# Side-chain changes in a nanobody against a haloacid dehalogenase-like hydrolase

The surface this nanobody covered, on a haloacid dehalogenase-like hydrolase from Mycosphaerellales, was a patch of helices and adjoining loops. It offered aromatic rings, methionines, acidic side chains and a stretch of exposed backbone. All structures and binding outcomes here are predictions, with no affinity measurements behind them.

Target sequence: MATSEKNVVFDVVGTLVGYEVLNEAIDKRMGDRLRAQGIEPSFMGYTWIEVAEREYTYLSMSGKYVTFAGCFEQLFWRILFKAGIVNARDFASTDDLTYIMEEGYMKLQLRPGAS

Starting nanobody: EVQLLESGGGLVQAGDSLRLSCAASGRTSSIYGIGWFRQAPGKEREFVAAIYWLDRDNYYADSVKGRFTISRDNAKNTVYLQMNSLKPEDTAIYYCAADLKKFAYTVDPAEDYDYWGQGTQVTVSS

Predicted complex (target, then binder):
Amino acid sequence: MATSEKNVVFDVVGTLVGYEVLNEAIDKRMGDRLRAQGIEPSFMGYTWIEVAEREYTYLSMSGKYVTFAGCFEQLFWRILFKAGIVNARDFASTDDLTYIMEEGYMKLQLRPGAS
Amino acid sequence: EVQLLESGGGLVQAGDSLRLSCAASGRTSSIYGIGWFRQAPGKEREFVAAIYWLDRDNYYADSVKGRFTISRDNAKNTVYLQMNSLKPEDTAIYYCAADLKKFAYTVDPAEDYDYWGQGTQVTVSS
């Protein structure tokens, strides 16, 4: 049910509430490494989603034919870099990314009640 | 090892509808996306629409938005392109193509697709 007050804000808040599976996958796979760098897994998950939504929206407005899932996946390395991890490819691997995409991101798309 | 077969093309009048089918066989479990492309005589192949299994959105070229709808019948390994309000400018050979990448970034470059059908002719008379 949409409220009359701030539809954009409610959409963002609804997105944040629905992403626990992603944050849990990040924590399980990379949580100790992230915390050692002062990064909370839930903040990484939040930031990753927010940047992906922004990038996807900008590309869609410019007429680019990119997917949300692909945009989200490509941003993994940039999110680590922006968090202060200068050599992200030394810190994390494609296996880490694959785990998070399959155990986090894909399970958001398959939540009970979703089609 | 994936084979794609388009069907449903034909000759119609402007304003009519057609539904194209893209039937997949072979290693269909490796497919994560189907794109439709078209090529008119003397022109380059252009993107029409795409559907990806692991994405919430479908993707359409600006020239077909609101008129064409892509959909999937997972039980039959078939993707459909419903084409409404057809125009003479829609006349082309329509191809479906399969993308085996689980997470595709772009959907419109033809070179990103691994397997192609042989095409089905759609002709829209004025």

Numbering runs sequentially along each chain and follows no antibody scheme. The binder's CDR2 loop lay against target Y56, T67 to A69 and M106. Its CDR3 followed the target's Y65 to T67 loop and reached the helices beyond, while framework F47 and D62 met target Y65. Each variant was made from the best design so far and compared with it.

## D55T/F103Y

D55T/F103Y ranked worse than the start, and no reliable bound structure emerged. Binder D55 had hydrogen-bonded to the backbone of target F68 and A69, while F103 sat against target E73, M101, Y105 and M106. Threonine removed a charge and tyrosine added a hydroxyl in a largely nonpolar spot, so either could have been responsible.

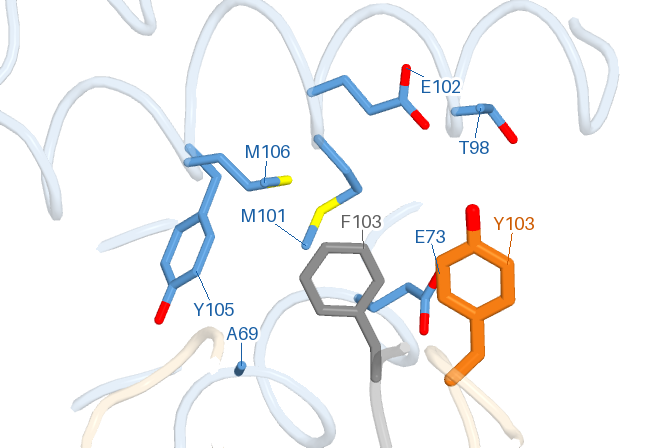
F103Y overlaid on the earlier pose near target E73, M101, Y105 and M106, with the old side chain gray, the new one orange and target residues blue. Each close-up shows one of several predicted models, with close polar atoms joined by dashes; the text goes by what most predictions agree on, which may be fewer bonds.

## R56W/Y105Q

The predicted effect of R56W/Y105Q was negative. Binder R56 had only grazed the target, but binder Y105 had covered target V66, G70, C71 and Q74. The variant could not be placed with confidence, perhaps because polar glutamine was a poor substitute on that surface.

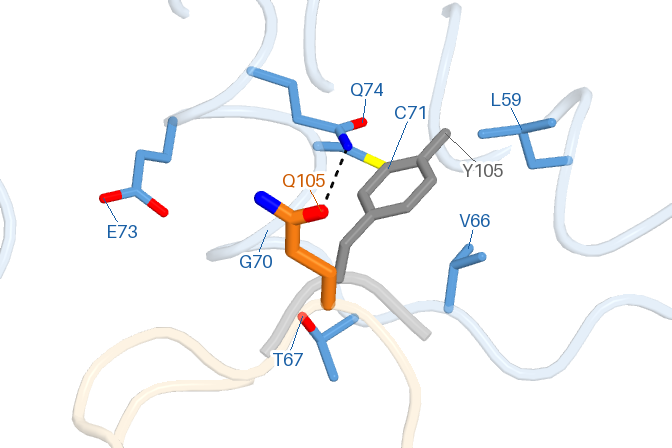
Y105Q beside target V66, G70, C71 and Q74.

## Y59E/F103L

Y59E/F103L ranked lower, with no dependable binding geometry. Binder Y59 had rested on target Y56 and T67, hydrogen-bonding to Y56 and the F68 backbone. The variant removed both this ring and that of binder F103, so their contributions could not be separated.

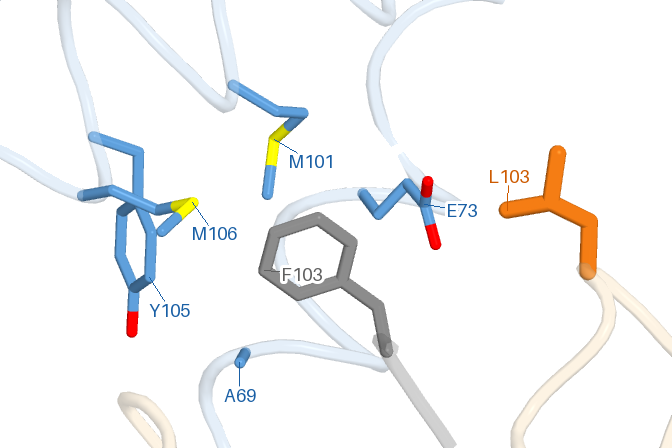
F103L overlaid on the earlier pose near target M101, Y105 and M106.

## D55F/Y105Q

By the model, D55F/Y105Q was less likely to bind, and its placement was uncertain. Phenylalanine cannot accept the hydrogen bonds that binder D55 had formed with the target backbone. Glutamine was again present at binder position 105, however, and might have been enough by itself.

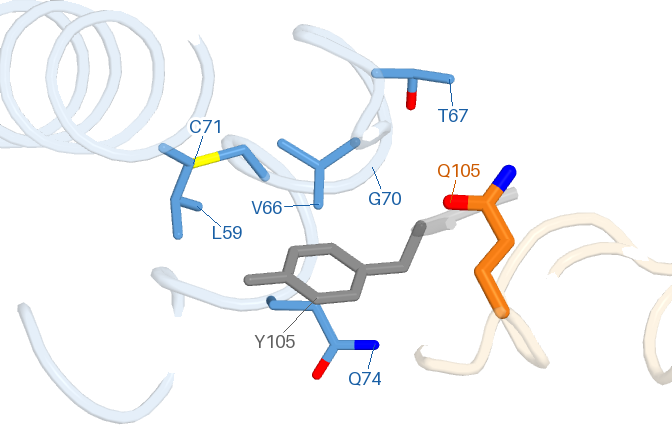
Y105Q overlaid on the earlier pose near target V66, G70, C71 and Q74.

## L54V/D55K

L54V/D55K was predicted to impair binding and gave no convincing complex. Valine shortened the binder side chain that had touched target M106, and lysine reversed the charge facing target F68 and A69. Those residues begin a helix, where exposed backbone NH groups generally prefer an acid.

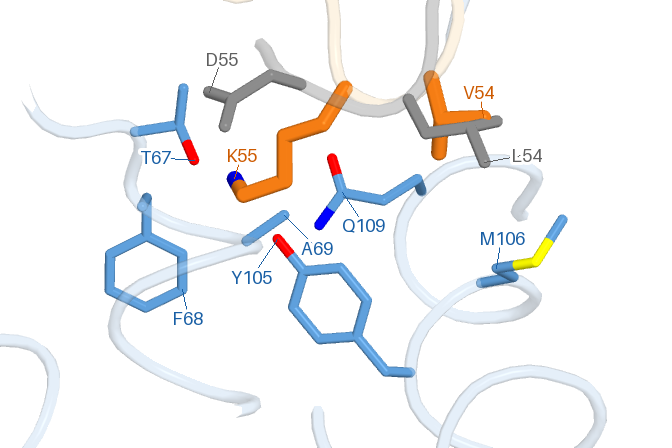
L54V/D55K overlaid on the earlier pose near target F68, A69 and M106.

## Y59K/F103V

Y59K/F103V ranked worse, again without a trustworthy structure. Lysine replaced the binder ring beside target Y56, while valine offered much less surface than phenylalanine to target M101, Y105 and M106. Lost packing was a plausible cause, though neither change was tested alone.

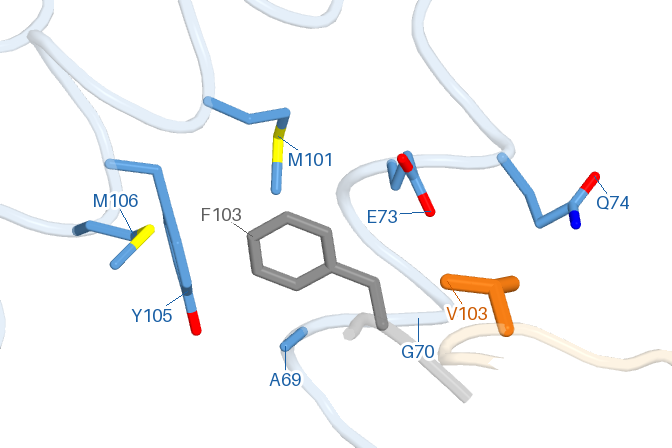
F103V overlaid on the earlier pose near target M101, Y105 and M106.

## D57S/D108L

For D57S/D108L, the predicted effect was negative and the docking unresolved. Binder D57 had hydrogen-bonded to target Y56, which the shorter serine might not reach. Binder D108 had leaned on target Y65, and leucine there did not rescue the pair.

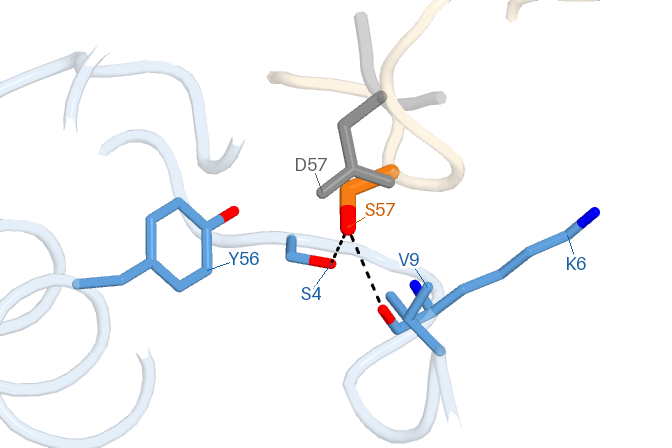
D57S with target Y56, S4, K6 and V9.

## Y59F/Y105V

Y59F/Y105V ranked lower and had no well-defined bound position. Phenylalanine kept the ring at binder position 59 but lacked its hydrogen-bonding hydroxyl. Short, branched valine may also have been unable to span the target from V66 to Q74 as tyrosine had.

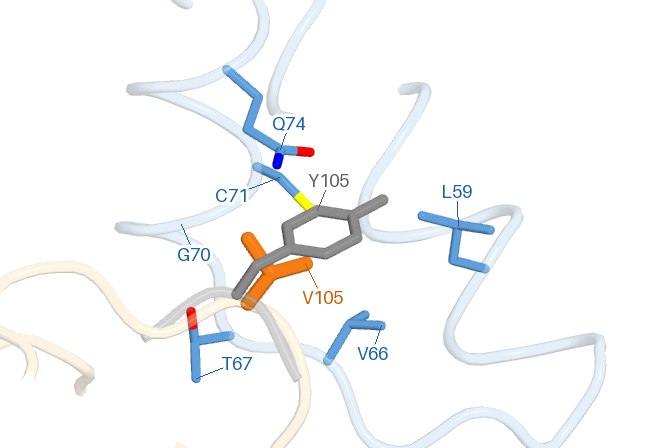
Y105V beside target V66, G70, C71 and Q74.

## K102N/Y105T

K102N/Y105T was less likely to bind, by the model, which found no reliable arrangement. Neutral asparagine could not keep the salt bridge from binder K102 to target E102. Threonine, like valine, left little reach at binder position 105.

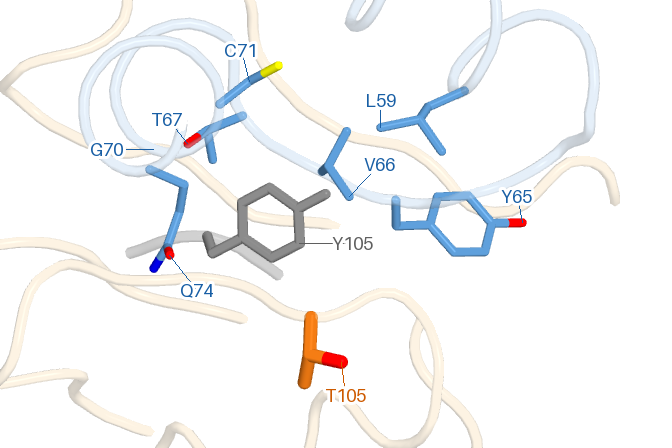
Y105T overlaid on the earlier pose near target V66, G70, C71 and Q74.

## R56S/F103I

R56S/F103I ranked worse, with its interface left uncertain. Since binder R56 had hardly engaged the target, suspicion fell more on F103I. Isoleucine is hydrophobic, but may not reproduce the fit of a flat ring among the target's methionines and Y105.

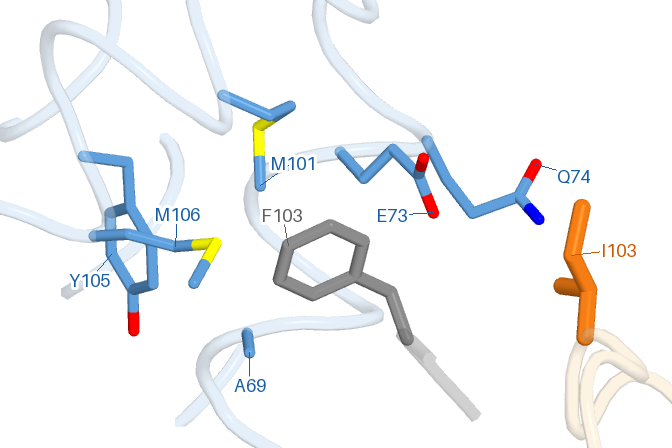
F103I overlaid on the earlier pose near target M101, Y105 and M106.

## L54Y/Y59K

L54Y/Y59K ranked far better and became the best design so far. Binder Y54 kept leucine's contact with target M106 and added a hydrogen bond from its own backbone to target Y105. Binder K59 still lay against target Y56 and hydrogen-bonded to it, but its backbone partner shifted from target F68 to V66. It left target T67, which binder Y52 now touched.

Lysine's long stem and terminal amine can supply both packing and hydrogen bonds, which may explain how it stood in for tyrosine. Its success here also pointed to valine as the likelier problem in Y59K/F103V, although the present gain belonged to the pair.

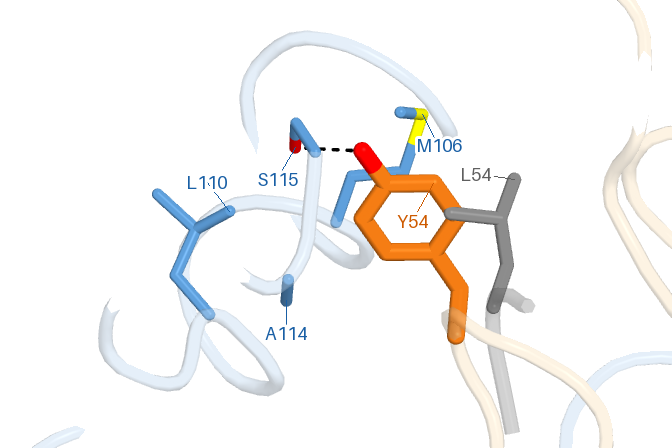
L54Y with target M106, L110, A114 and S115.

## Y52K/D55E

Y52K/D55E ranked lower than the L54Y/Y59K design. Binder K52 lost tyrosine's contact with target T67 and found no lasting replacement, whereas E55 preserved aspartate's packing and its hydrogen bonds to the target F68 and A69 backbone. That made lysine the more likely liability. An added hydrogen bond from the binder Y105 backbone to target T67 did not compensate.

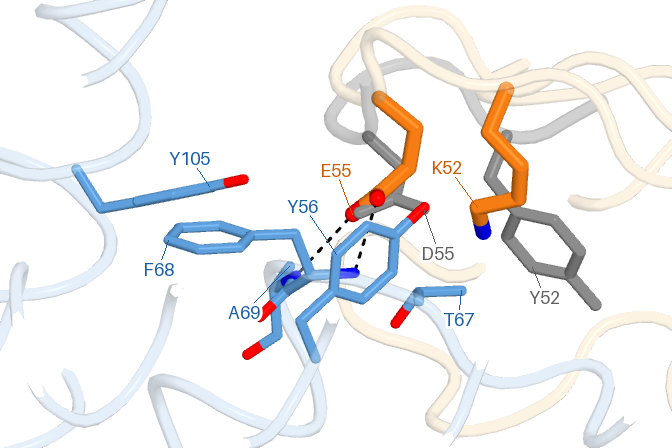
Y52K/D55E near target Y56, T67, F68 and A69.

## K102E/A104N

K102E/A104N was predicted to impair binding severely, and no credible complex remained. Binder K102 had paired with target E102 and rested on M106, so glutamate would have put like charges together. Asparagine also added bulk where the binder A104 backbone had bonded to target T67. Repulsion and crowding were both possible.

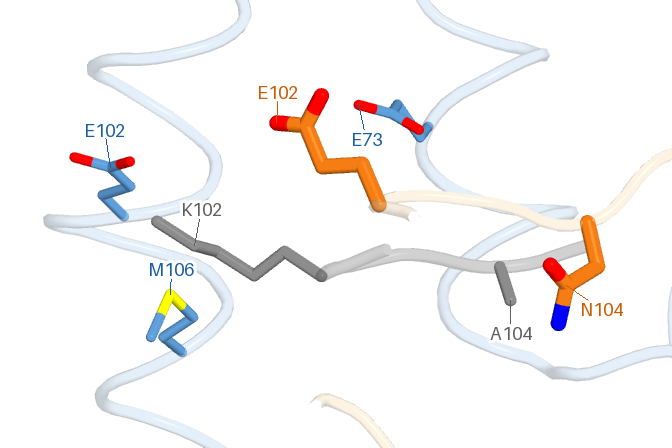
K102E/A104N overlaid on the earlier pose near target E73, E102 and M106.

## D55E/Y105M

D55E/Y105M ranked higher, and both changes were carried forward. Binder E55 kept the bonds to the start of the target helix. Binder M105 covered target V66, G70, C71 and Q74 just as tyrosine had, retaining the backbone pairing with T67. Methionine is long, flexible and nonpolar, a combination that glutamine, valine and threonine lacked.

The contacts did not explain the gain, however. Binder Y52 left target T67, binder V107 stopped packing against target Y65, and a salt bridge between binder R56 and target E53 disappeared.

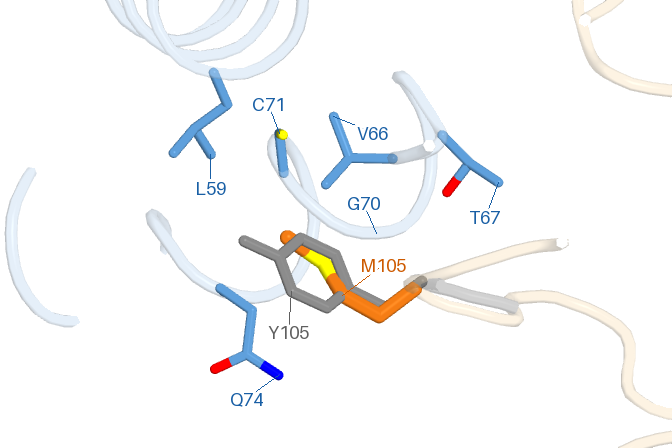
Y105M beside target V66, G70, C71 and Q74.

## A104P/T106H

The predicted effect of A104P/T106H was positive, making this the best design so far. Binder P104 retained the backbone hydrogen bond to target T67, presumably through its carbonyl, since proline has no NH. Binder H106, like threonine, only brushed target Y65 and V66, while binder V107 settled back against Y65. Proline may have stiffened CDR3 in a useful shape, but its effect was not separated from histidine's.

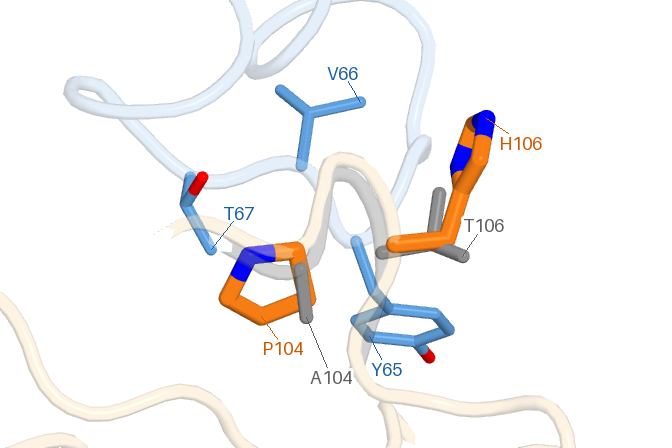
A104P/T106H beside target Y65, V66 and T67.

## S29D/D57N

S29D/D57N ranked far worse. Binder position 29, in CDR1, had no persistent target contact before or after. Binder N57 lost aspartate's hydrogen bond to target Y56, and binder K59 stopped packing on the same ring. This suggested that a charged acceptor helped organize that corner, though an indirect effect of S29D remained possible.

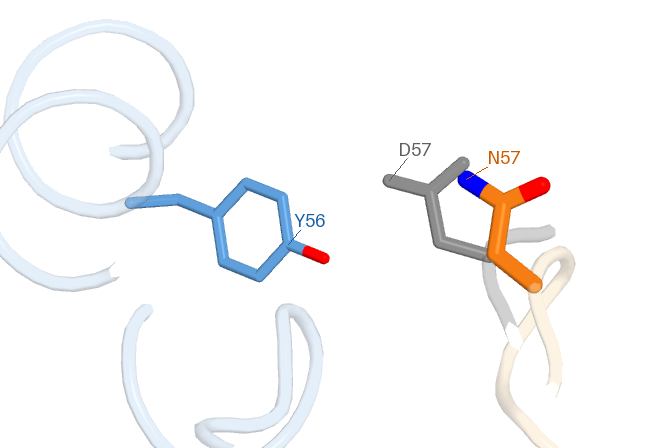
D57N beside target Y56.

## E55Q/F103Y

By the model, E55Q/F103Y was far less likely to bind and could not be docked reliably. Glutamine kept the length of binder E55 but removed its charge at the target F68 and A69 backbone. Tyrosine again brought a hydroxyl to the site of binder F103. As with D55T/F103Y, the two explanations stayed entangled.

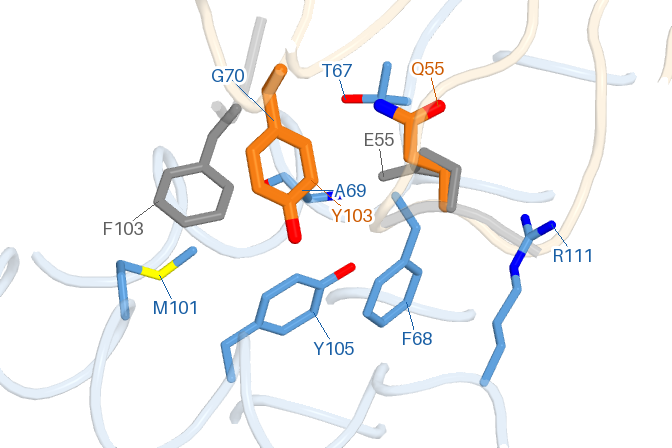
E55Q/F103Y overlaid on the earlier pose near target F68, A69, M101 and Y105.

## Y54R/F103L

Y54R/F103L ranked far lower, with no secure placement. Arginine replaced the binder ring lying on target M106 and Q109, and leucine replaced the one among target A69, E73, M101, Y105 and M106. Together they probably stripped too much packing from around the target's M106.

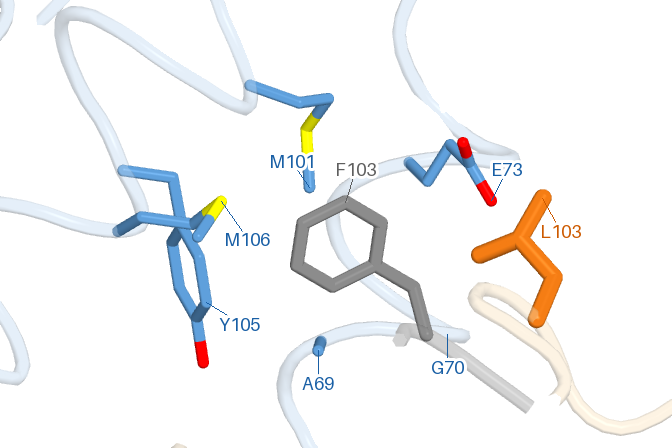
F103L overlaid on the earlier pose near target A69, M101, Y105 and M106.

## What this target favors

The best design overall carried L54Y/D55E/Y59K/A104P/Y105M/T106H. It ranked far better than the start and had a confidently predicted interface.

Final nanobody: EVQLLESGGGLVQAGDSLRLSCAASGRTSSIYGIGWFRQAPGKEREFVAAIYWYERDNKYADSVKGRFTISRDNAKNTVYLQMNSLKPEDTAIYYCAADLKKFPMHVDPAEDYDYWGQGTQVTVSS

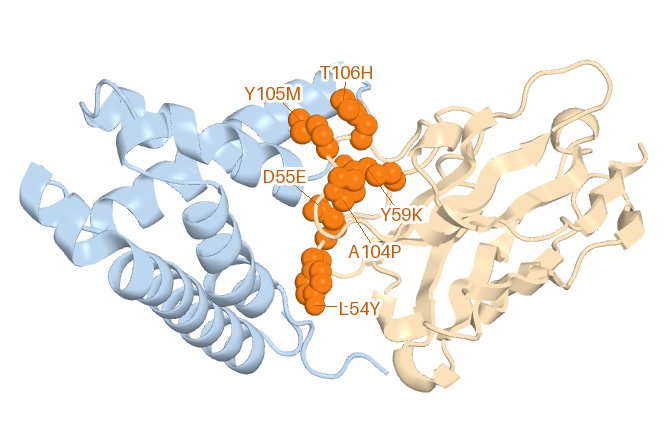
The whole final complex, with the target pale blue, the binder pale orange and side chains that differ from the start as orange spheres.

In CDR2, the predictions favored tyrosine at binder position 54 against target M106, and an acid at 55 facing the target F68 and A69 backbone. Around target Y56 they favored binder D57 with K59, which could both pack and donate hydrogen bonds.

In CDR3, they favored a positive charge at binder position 102 opposite target E102, phenylalanine at 103, and a long, largely nonpolar side chain such as methionine at 105. Proline at 104 with histidine at 106 suited the backbone pairing along target Y65 to T67, with binder F47, D62, V107 and D108 gathered around target Y65.

The changes to avoid, by these predictions, were replacing binder F103, removing the acid at 55 or 57, giving up the positive charge at 102, placing lysine at 52 or arginine at 54, and using short or strongly polar side chains at 105. Each was seen only alongside another change, so these preferences rest on paired results.